The target is the CHC2 zinc finger domain-containing protein from Phocaeicola.

Target sequence: MTIDEIKSVSIYQWMQENNYGSGTKRGKNVFYNSPLRSESDPSFVVNTKDNLWHDFGSRDGGNLINLVEKLNPSWSEHQVLSYLENQIREKNLQFNEDYNARIKEEEEEKQQWLEGKCAEREEQLNQEAHCLLQGLHTPEGCSIQSEHLPFHDKCKEE

Starting binder: SMLDRLGLRLMRAMHDGKYDEAIRILREILEAAKSASREDIEIAIYHIRQIADGPPEEPMDRTIRELERLL

The predicted pose of the binder on its target:
């Protein structure tokens, strides 16, 4: 799995499957006693809209990878990622729907922007080719400054 | 700091569903922020934003806006 796929896994479900319970849900926020500190103070929140956690007592926060790092401070990054990949498979952990919807929208917007840039570049290249042909028939010619092929192959790939 | 203690009190009130108390604590945060450093105000805004996606949403959003005006 990629790091981005692991970050998309529901922290709320992860908490449930790791015996932290269902918490206290208030809108998009789920409150817990901190798993990082003493059990007597409800200072830990999971925001299910952004798929992030925050601990007000320690001023810490982050994604699921950061949470596992904080719970296991002696582990390397590789150990944290391997642990999570195994848990995701074994516990059938699901992606956060709100987070994934926003990421998908951001990717679609980026893709549309890239497609627009490729279309602009193709039109520019067509105009440059047209100017070159007119330069062959007209003494003034046309200015064409490109010395190498543009990145057309990137656009074709995605 | 005073804003740190108020933030923890806000968290407890929100966890317990004591929204009238949460609104009173938000007012205390605004008053304490008038004499707080810029850094402490920014931290308070950050913390309130992390719990603003639930009740009581309007007092939370209003408090964020008022804190931002102090910057």
């Amino acid at each position: 799995m990629t790091i981005d796929e692991i970050k998309s896994v529901s922290i709320y479900q992860w908490m449930q499957e790791n015996n932290y319970g269902s918490g206290t849900k208030r809108g998009k926020n789920v409150f817990y006693n901190s798993p990082l500190r003493s059990e007597s103070d409800p200072s830990f929140v999971v925001n299910t809209k952004d798929n992030l956690w925050h601990d007000f007592g320690s001023r810490d926060g982050g994604n699921l990878i950061n949470l596992v790092e904080k719970l296991n401070p002696s582990w390397s990054e590789h150990q944290v990622l391997s642990y999570l990949e195994n848990q995701i498979r074994e516990k059938n952990l699901q992606f956060n729907e709100d987070y994934n919807a926003r990421i998908k929208e951001e990717e679609e917007e980026k893709q549309q922007w890239l497609e627009g840039k490729c279309a602009e570049r193709e039109e520019q290249l067509n105009q440059e080719a047209h100017c070159l042909l007119q330069g062959l028939h007209t003494p003034e010619g046309c200015s064409i400054q490109s010395e190498h092929l543009p990145f057309h192959d990137k656009c074709k790939e995605e | 700091s005073m804003l740190d203690r108020l933030g923890l009190r806000l968290m407890r009130a929100m966890h317990d569903g004591k929204y009238d108390e949460a609104i009173r604590i938000l007012r205390e945060i605004l008053e304490a922020a008038k004499s707080a450093s810029r850094e402490d105000i920014e931290i308070a805004i950050y913390h309130i934003r992390q719990i603003a996606d639930g009740p009581p949403e309007e007092p939370m959003d209003r408090t964020i806006r008022e804190l931002e005006r102090l910057l």

All structures and effects on binding here are computed, reflecting how a structure prediction model judges the interface rather than any measurement.

## Design 1

What does D4Q+H47M, in binder helices 1 and 3, do to the starting parent?

Prediction: Modelled binding is about the same, so the parent stays. Q4 replaces the salt bridge to target R59 with a hydrogen bond, and M47 rests on target F56 as the histidine does. Each keeps its partner, which may explain the tolerance, although binder I51 loses target F56.

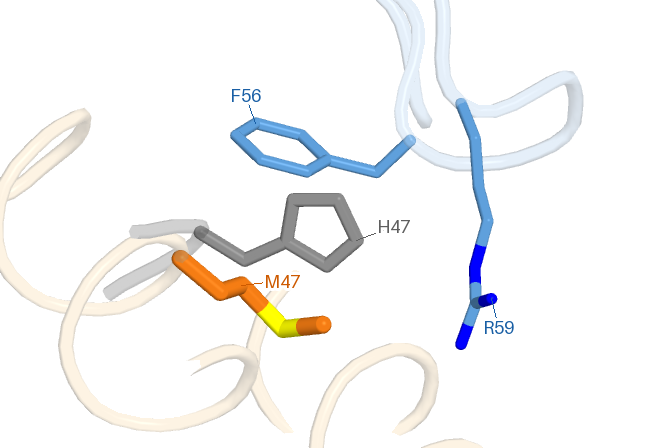
H47M beside target F56 and R59, with the old side chain gray, the new one orange and target residues blue. Each close-up shows one of several predicted models, with close polar atoms joined by dashes; the text follows the consensus of the predictions, so the two can differ.

## Design 2

How does L8H+D53E, in helix 1 and the loop after helix 3, compare?

Prediction: It is predicted to diminish binding greatly and is dropped. Binder L8 lies against target F56, whereas the more polar histidine finds no lasting partner. E53 keeps the backbone hydrogen bond to target K28 and the salt bridge to target K49. Lost hydrophobic packing is a plausible cause, but neither mutation is tested alone.

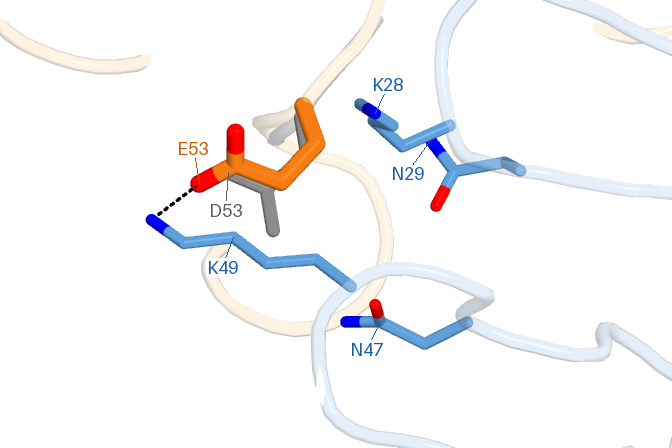
D53E with target K28, N29, N47 and K49.

## Design 3

What follows from R12K+M14Y, both in helix 1?

Prediction: Computed binding is sharply diminished, and the parent stands. In the parent, R12 pairs with target D41 and touches target P42, while M14 meets target F31. The mutant cannot be placed reliably, so no new contacts explain the loss.

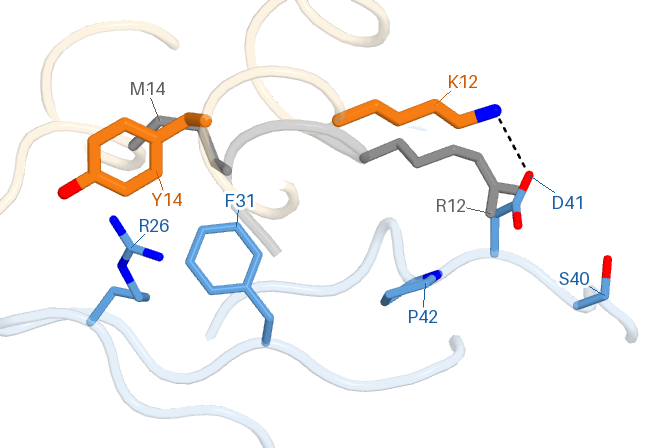
R12K+M14Y near target F31, D41 and P42.

## Design 4

How does the binder respond to H15E+I43Q, in helices 1 and 3?

Prediction: The pair is predicted to diminish binding and is set aside. Position 15 leaves target F31 and P42 to lie against target R26 and hydrogen-bond to target N29, while Q43 stays on target R59. The binder shifts, and its M14 also loses target F31, so disturbed packing may outweigh the new contacts.

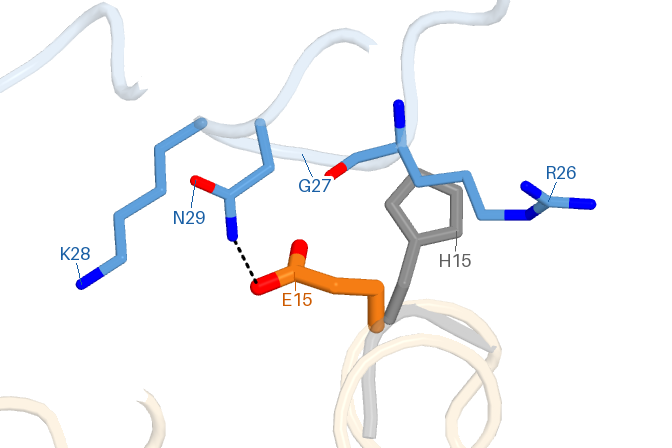
H15E with target R26 through N29, the old binder overlaid on the new pose.

## Design 5

What happens with M14E+P55Y, in helix 1 and the loop after helix 3?

Prediction: Binding is expected to diminish greatly, so neither is kept. The parent's M14 contacts target F31, and its P55 grazes target R26 and G27. Placing a charge beside an aromatic ring or removing a rigid proline could each hurt, but no dependable complex emerges to distinguish them.

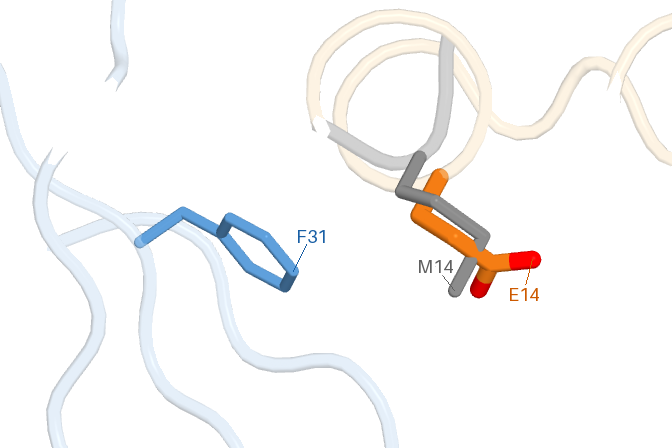
M14E beside target F31.

## Design 6

What is the effect of G17S+Q50N, in the loop after helix 1 and in helix 3?

Prediction: Predicted binding diminishes steeply, and the parent remains. Binder G17 only brushes target R26, but Q50 hydrogen-bonds to target H54 and leans on both it and target F56. Asparagine may be too short for that role, though the mutant's placement is uncertain.

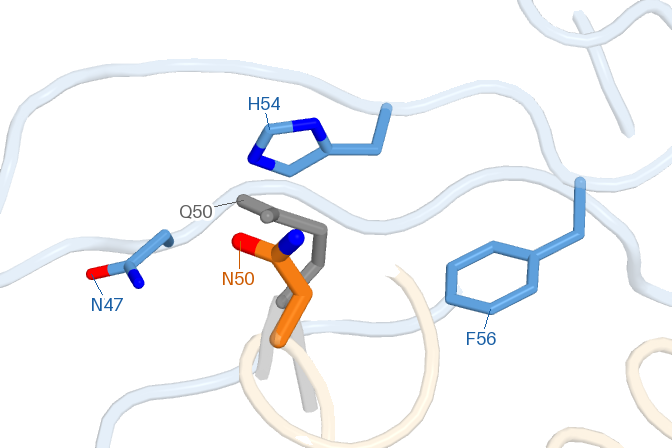
Q50N with target N47, H54 and F56.

## Design 7

How does D4W+G54Y, in helix 1 and the loop after helix 3, fare?

Prediction: It is predicted to diminish binding severely and is discarded. Tryptophan cannot keep D4's salt bridge to target R59, and tyrosine adds bulk where G54 skims target R26, G27 and N29. Crowding is possible, but there is no trustworthy bound structure to confirm it.

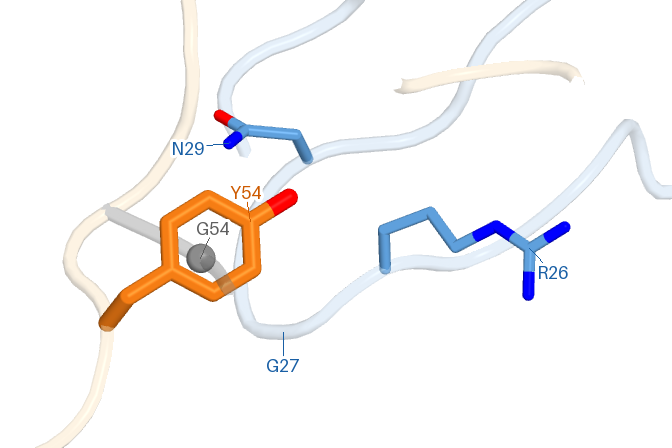
G54Y near target R26, G27 and N29, the mutant overlaid on the parent's pose.

## Design 8

What does the loop mutation P55V do alone?

Prediction: It greatly diminishes modelled binding and is not adopted. The proline hardly reaches target R26 and G27, yet the valine mutant finds no convincing position. Contacts do not explain this; proline's constrained backbone may hold the binder loop in shape.

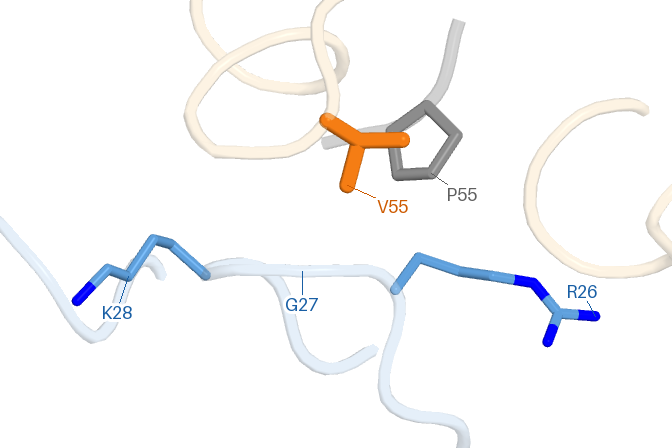
P55V with target R26, G27 and K28.

## Design 9

What comes of Q50S+I51H, neighbours in helix 3?

Prediction: Computed binding diminishes heavily, leaving the parent in place. Binder I51 sits among target F31, V45 and F56, a hydrophobic patch that may suit histidine poorly. Serine probably lacks glutamine's reach toward target H54. Both ideas are tentative, since the mutant's binding mode is unresolved.

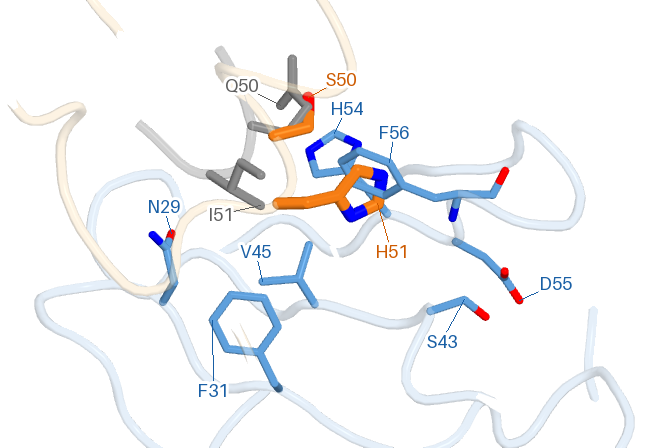
Q50S+I51H near target F31, V45, H54 and F56, the mutant overlaid on the parent's pose.

## Design 10

How does Q50F+D53L, in helix 3 and the following loop, compare?

Prediction: It is predicted to boost binding greatly and becomes the parent. F50 gives up the hydrogen bond to target H54 but spreads across target V45, N47, L52, W53, H54 and F56, a strand surface that seems suited to a broad, nonpolar ring. L53 keeps the backbone bond to target K28 while losing the salt bridge to target K49 and the hydrogen bond to target N47. This comparison alone cannot divide the credit.

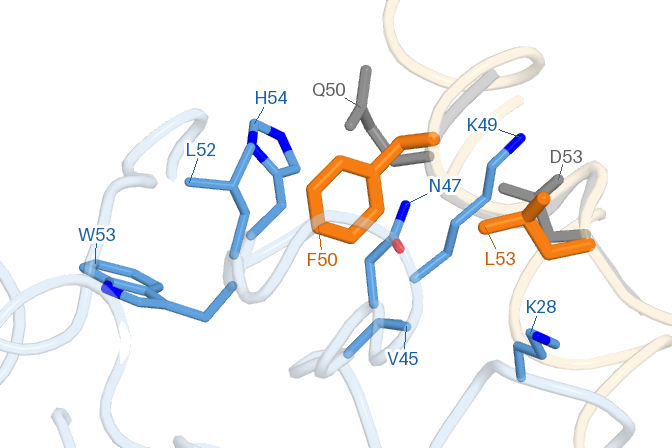
Q50F+D53L with target K28, V45, N47, K49, L52, W53 and H54.

## Design 11

What does the loop reversion L53D do?

Prediction: It boosts predicted binding and is carried forward. Leucine touches target K28 and K49; aspartate touches K28 and hydrogen-bonds to its backbone, while binder I51 regains target F31. An acidic residue may better suit these lysine surroundings. The new parent differs from the start only by Q50F, which identifies that mutation as the source of the previous gain.

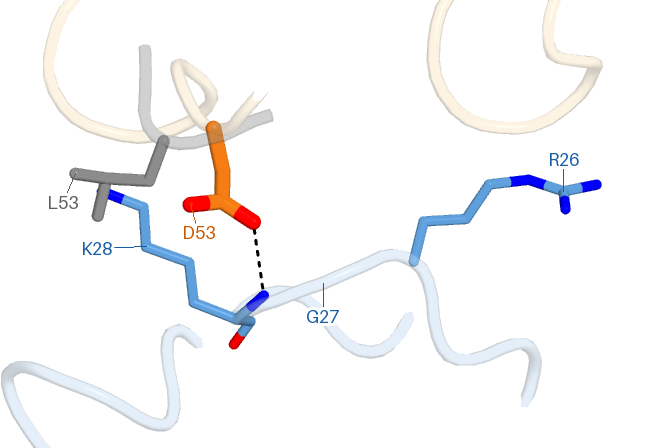
L53D with target R26, G27 and K28, the old binder overlaid on the new pose.

## Design 12

What follows from M14R+D16S in helix 1?

Prediction: Expected binding is essentially unchanged, and the parent is retained. M14 now only grazes the target, whereas R14 hydrogen-bonds to target N29 and the R26 backbone and lies against target F31. Position 16 stays peripheral. Binder I51 loses its own contacts with target N29 and F31, perhaps cancelling the gain.

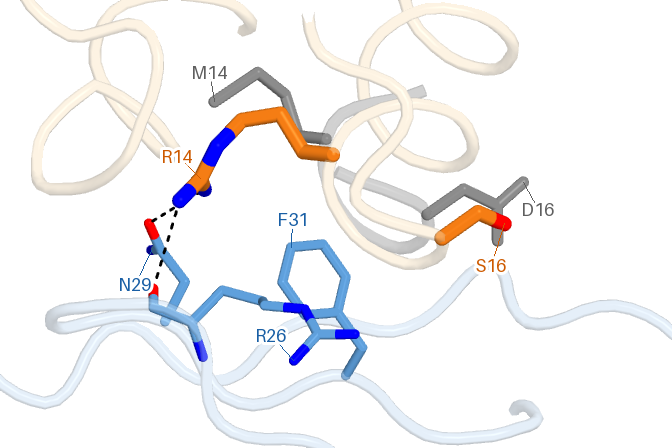
M14R+D16S with target R26, N29 and F31.

## Design 13

How does M11Y+I43H, in helices 1 and 3, fare?

Prediction: It is predicted to diminish binding sharply and is dropped. Y11 keeps methionine's partners, target F31, S43, V45 and F56, and adds hydrogen bonds to the backbone of target Y32 and F44. H43 remains against target R59. Binder R12, however, loses target D41 and P42. The larger ring may unsettle helix 1, though I43H could also contribute.

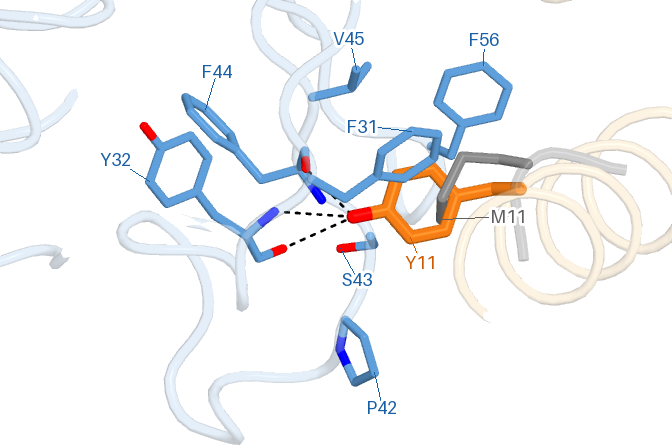
M11Y among target F31, Y32, S43, F44, V45 and F56.

## Design 14

What is the effect of H15K+H47K, in helices 1 and 3?

Prediction: The pair boosts computed binding and becomes the parent. K15 keeps target F31, P42 and the backbone hydrogen bond to target R26, but leaves target T24. K47 still lies along target H54 and F56, without histidine's hydrogen bond. Binder R12 and F50 gain backbone-mediated bonds to target D41 and K28, respectively. Lysine's flexible hydrocarbon stem may allow a closer fit, but neither mutation is isolated.

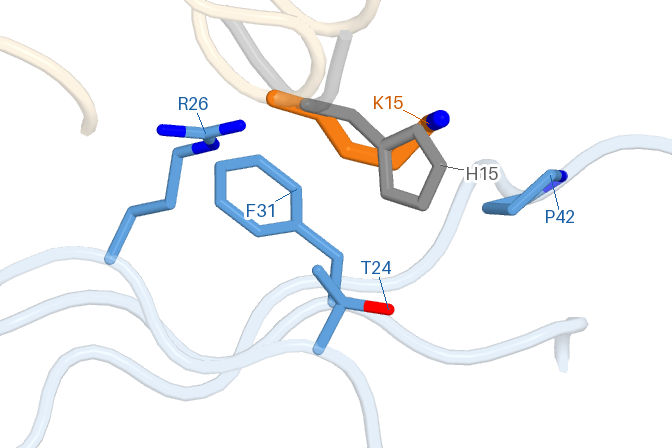
H15K with target T24, R26, F31 and P42.

## Design 15

What happens with R12K+G17E, in helix 1 and the following loop?

Prediction: Modelled binding holds level, so the parent stays. K12 trades arginine's hydrogen bonds to the backbone of target D41 and P42 for a salt bridge with D41. E17 pairs with target R26, which glycine scarcely reaches. These exposed charge pairs may only repay what is lost.

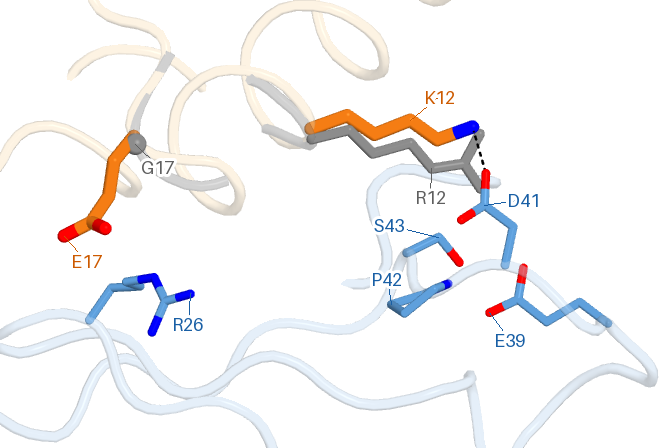
R12K+G17E near target R26, D41 and P42.

## Design 16

How does the binder respond to D4M+D16L in helix 1?

Prediction: Binding is predicted to diminish, and neither is kept. M4 touches target S58 instead of forming a salt bridge with target R59, while position 16 still only brushes target R26. Binder R12 loses its bonds to the target backbone, and K15 leaves target P42, suggesting a less secure helix 1.

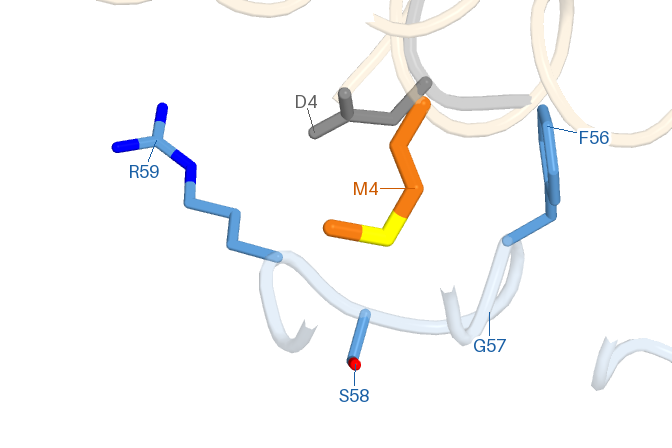
D4M with target F56, G57, S58 and R59.

## Design 17

What does F50L in helix 3 do?

Prediction: It greatly diminishes predicted binding, so phenylalanine stays. Leucine retains target N47, H54 and F56 but misses target V45, L52 and W53, and binder I51 loses target F31. Hydrophobicity alone appears insufficient without the ring's size and flat shape.

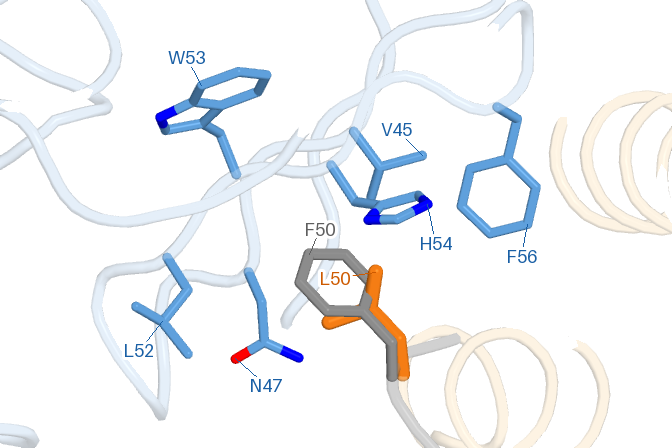
F50L among target V45, N47, L52, W53, H54 and F56.

## Design 18

What comes of R49K in helix 3?

Prediction: Computed binding is about equal, and the parent is kept. Binder R49 just skims target K28, and the lysine makes no persistent contact, so this charge-preserving swap probably has little to disturb.

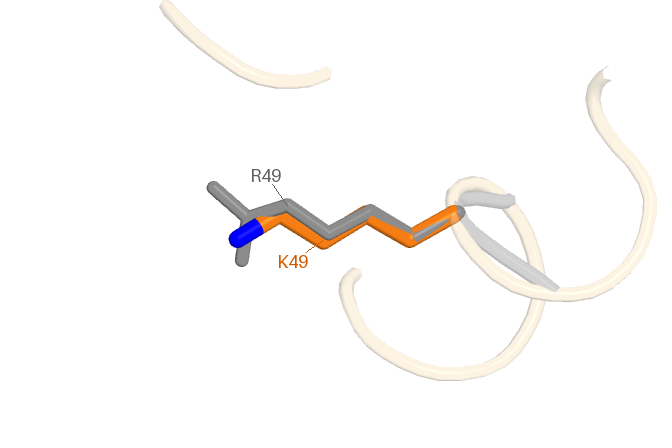
R49K, with no target residue near enough to draw.

## What the predictions favor

The best design is Design 14, which carries H15K+H47K+Q50F and is predicted to bind far better than the start.

Final binder: SMLDRLGLRLMRAMKDGKYDEAIRILREILEAAKSASREDIEIAIYKIRFIADGPPEEPMDRTIRELERLL

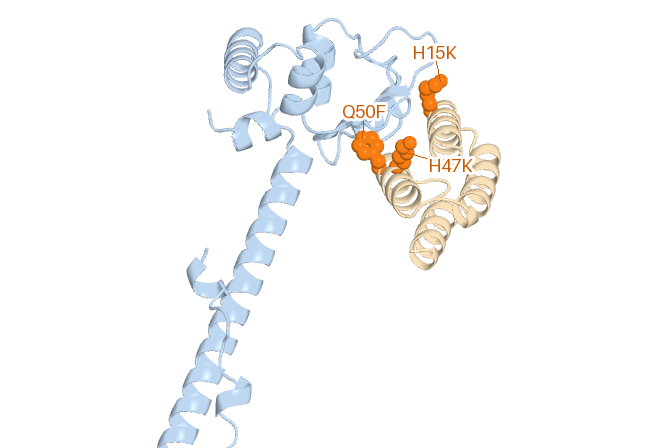
The final complex, with the target pale blue, the binder pale orange and side chains that differ from the start as orange spheres.

Above all, the predictions favor phenylalanine at binder position 50, covering the target surface around V45, L52, W53 and H54. Nonpolar binder residues L8, M11 and I51 extend that packing over the patch formed by target F31, S43, V45 and F56, flanked by lysines at 15 and 47, which are favored as a pair.

At the rim, the favored binder sets acidic D4, E39 and D40 against target R59, R12 against the backbone of target D41 and P42, and aspartate rather than leucine at 53 beside target K28.

The clearest mutations to avoid are F50L and P55V, the latter despite proline's minimal contact. Evidence from paired mutations also cautions against short polar residues at 50, histidine at 8 or 51, tyrosine at 11, 14 or 54, glutamate at 14 or 15, and nonpolar residues at 4. Extra contacts alone do not ensure better predicted binding, especially when existing ones are lost.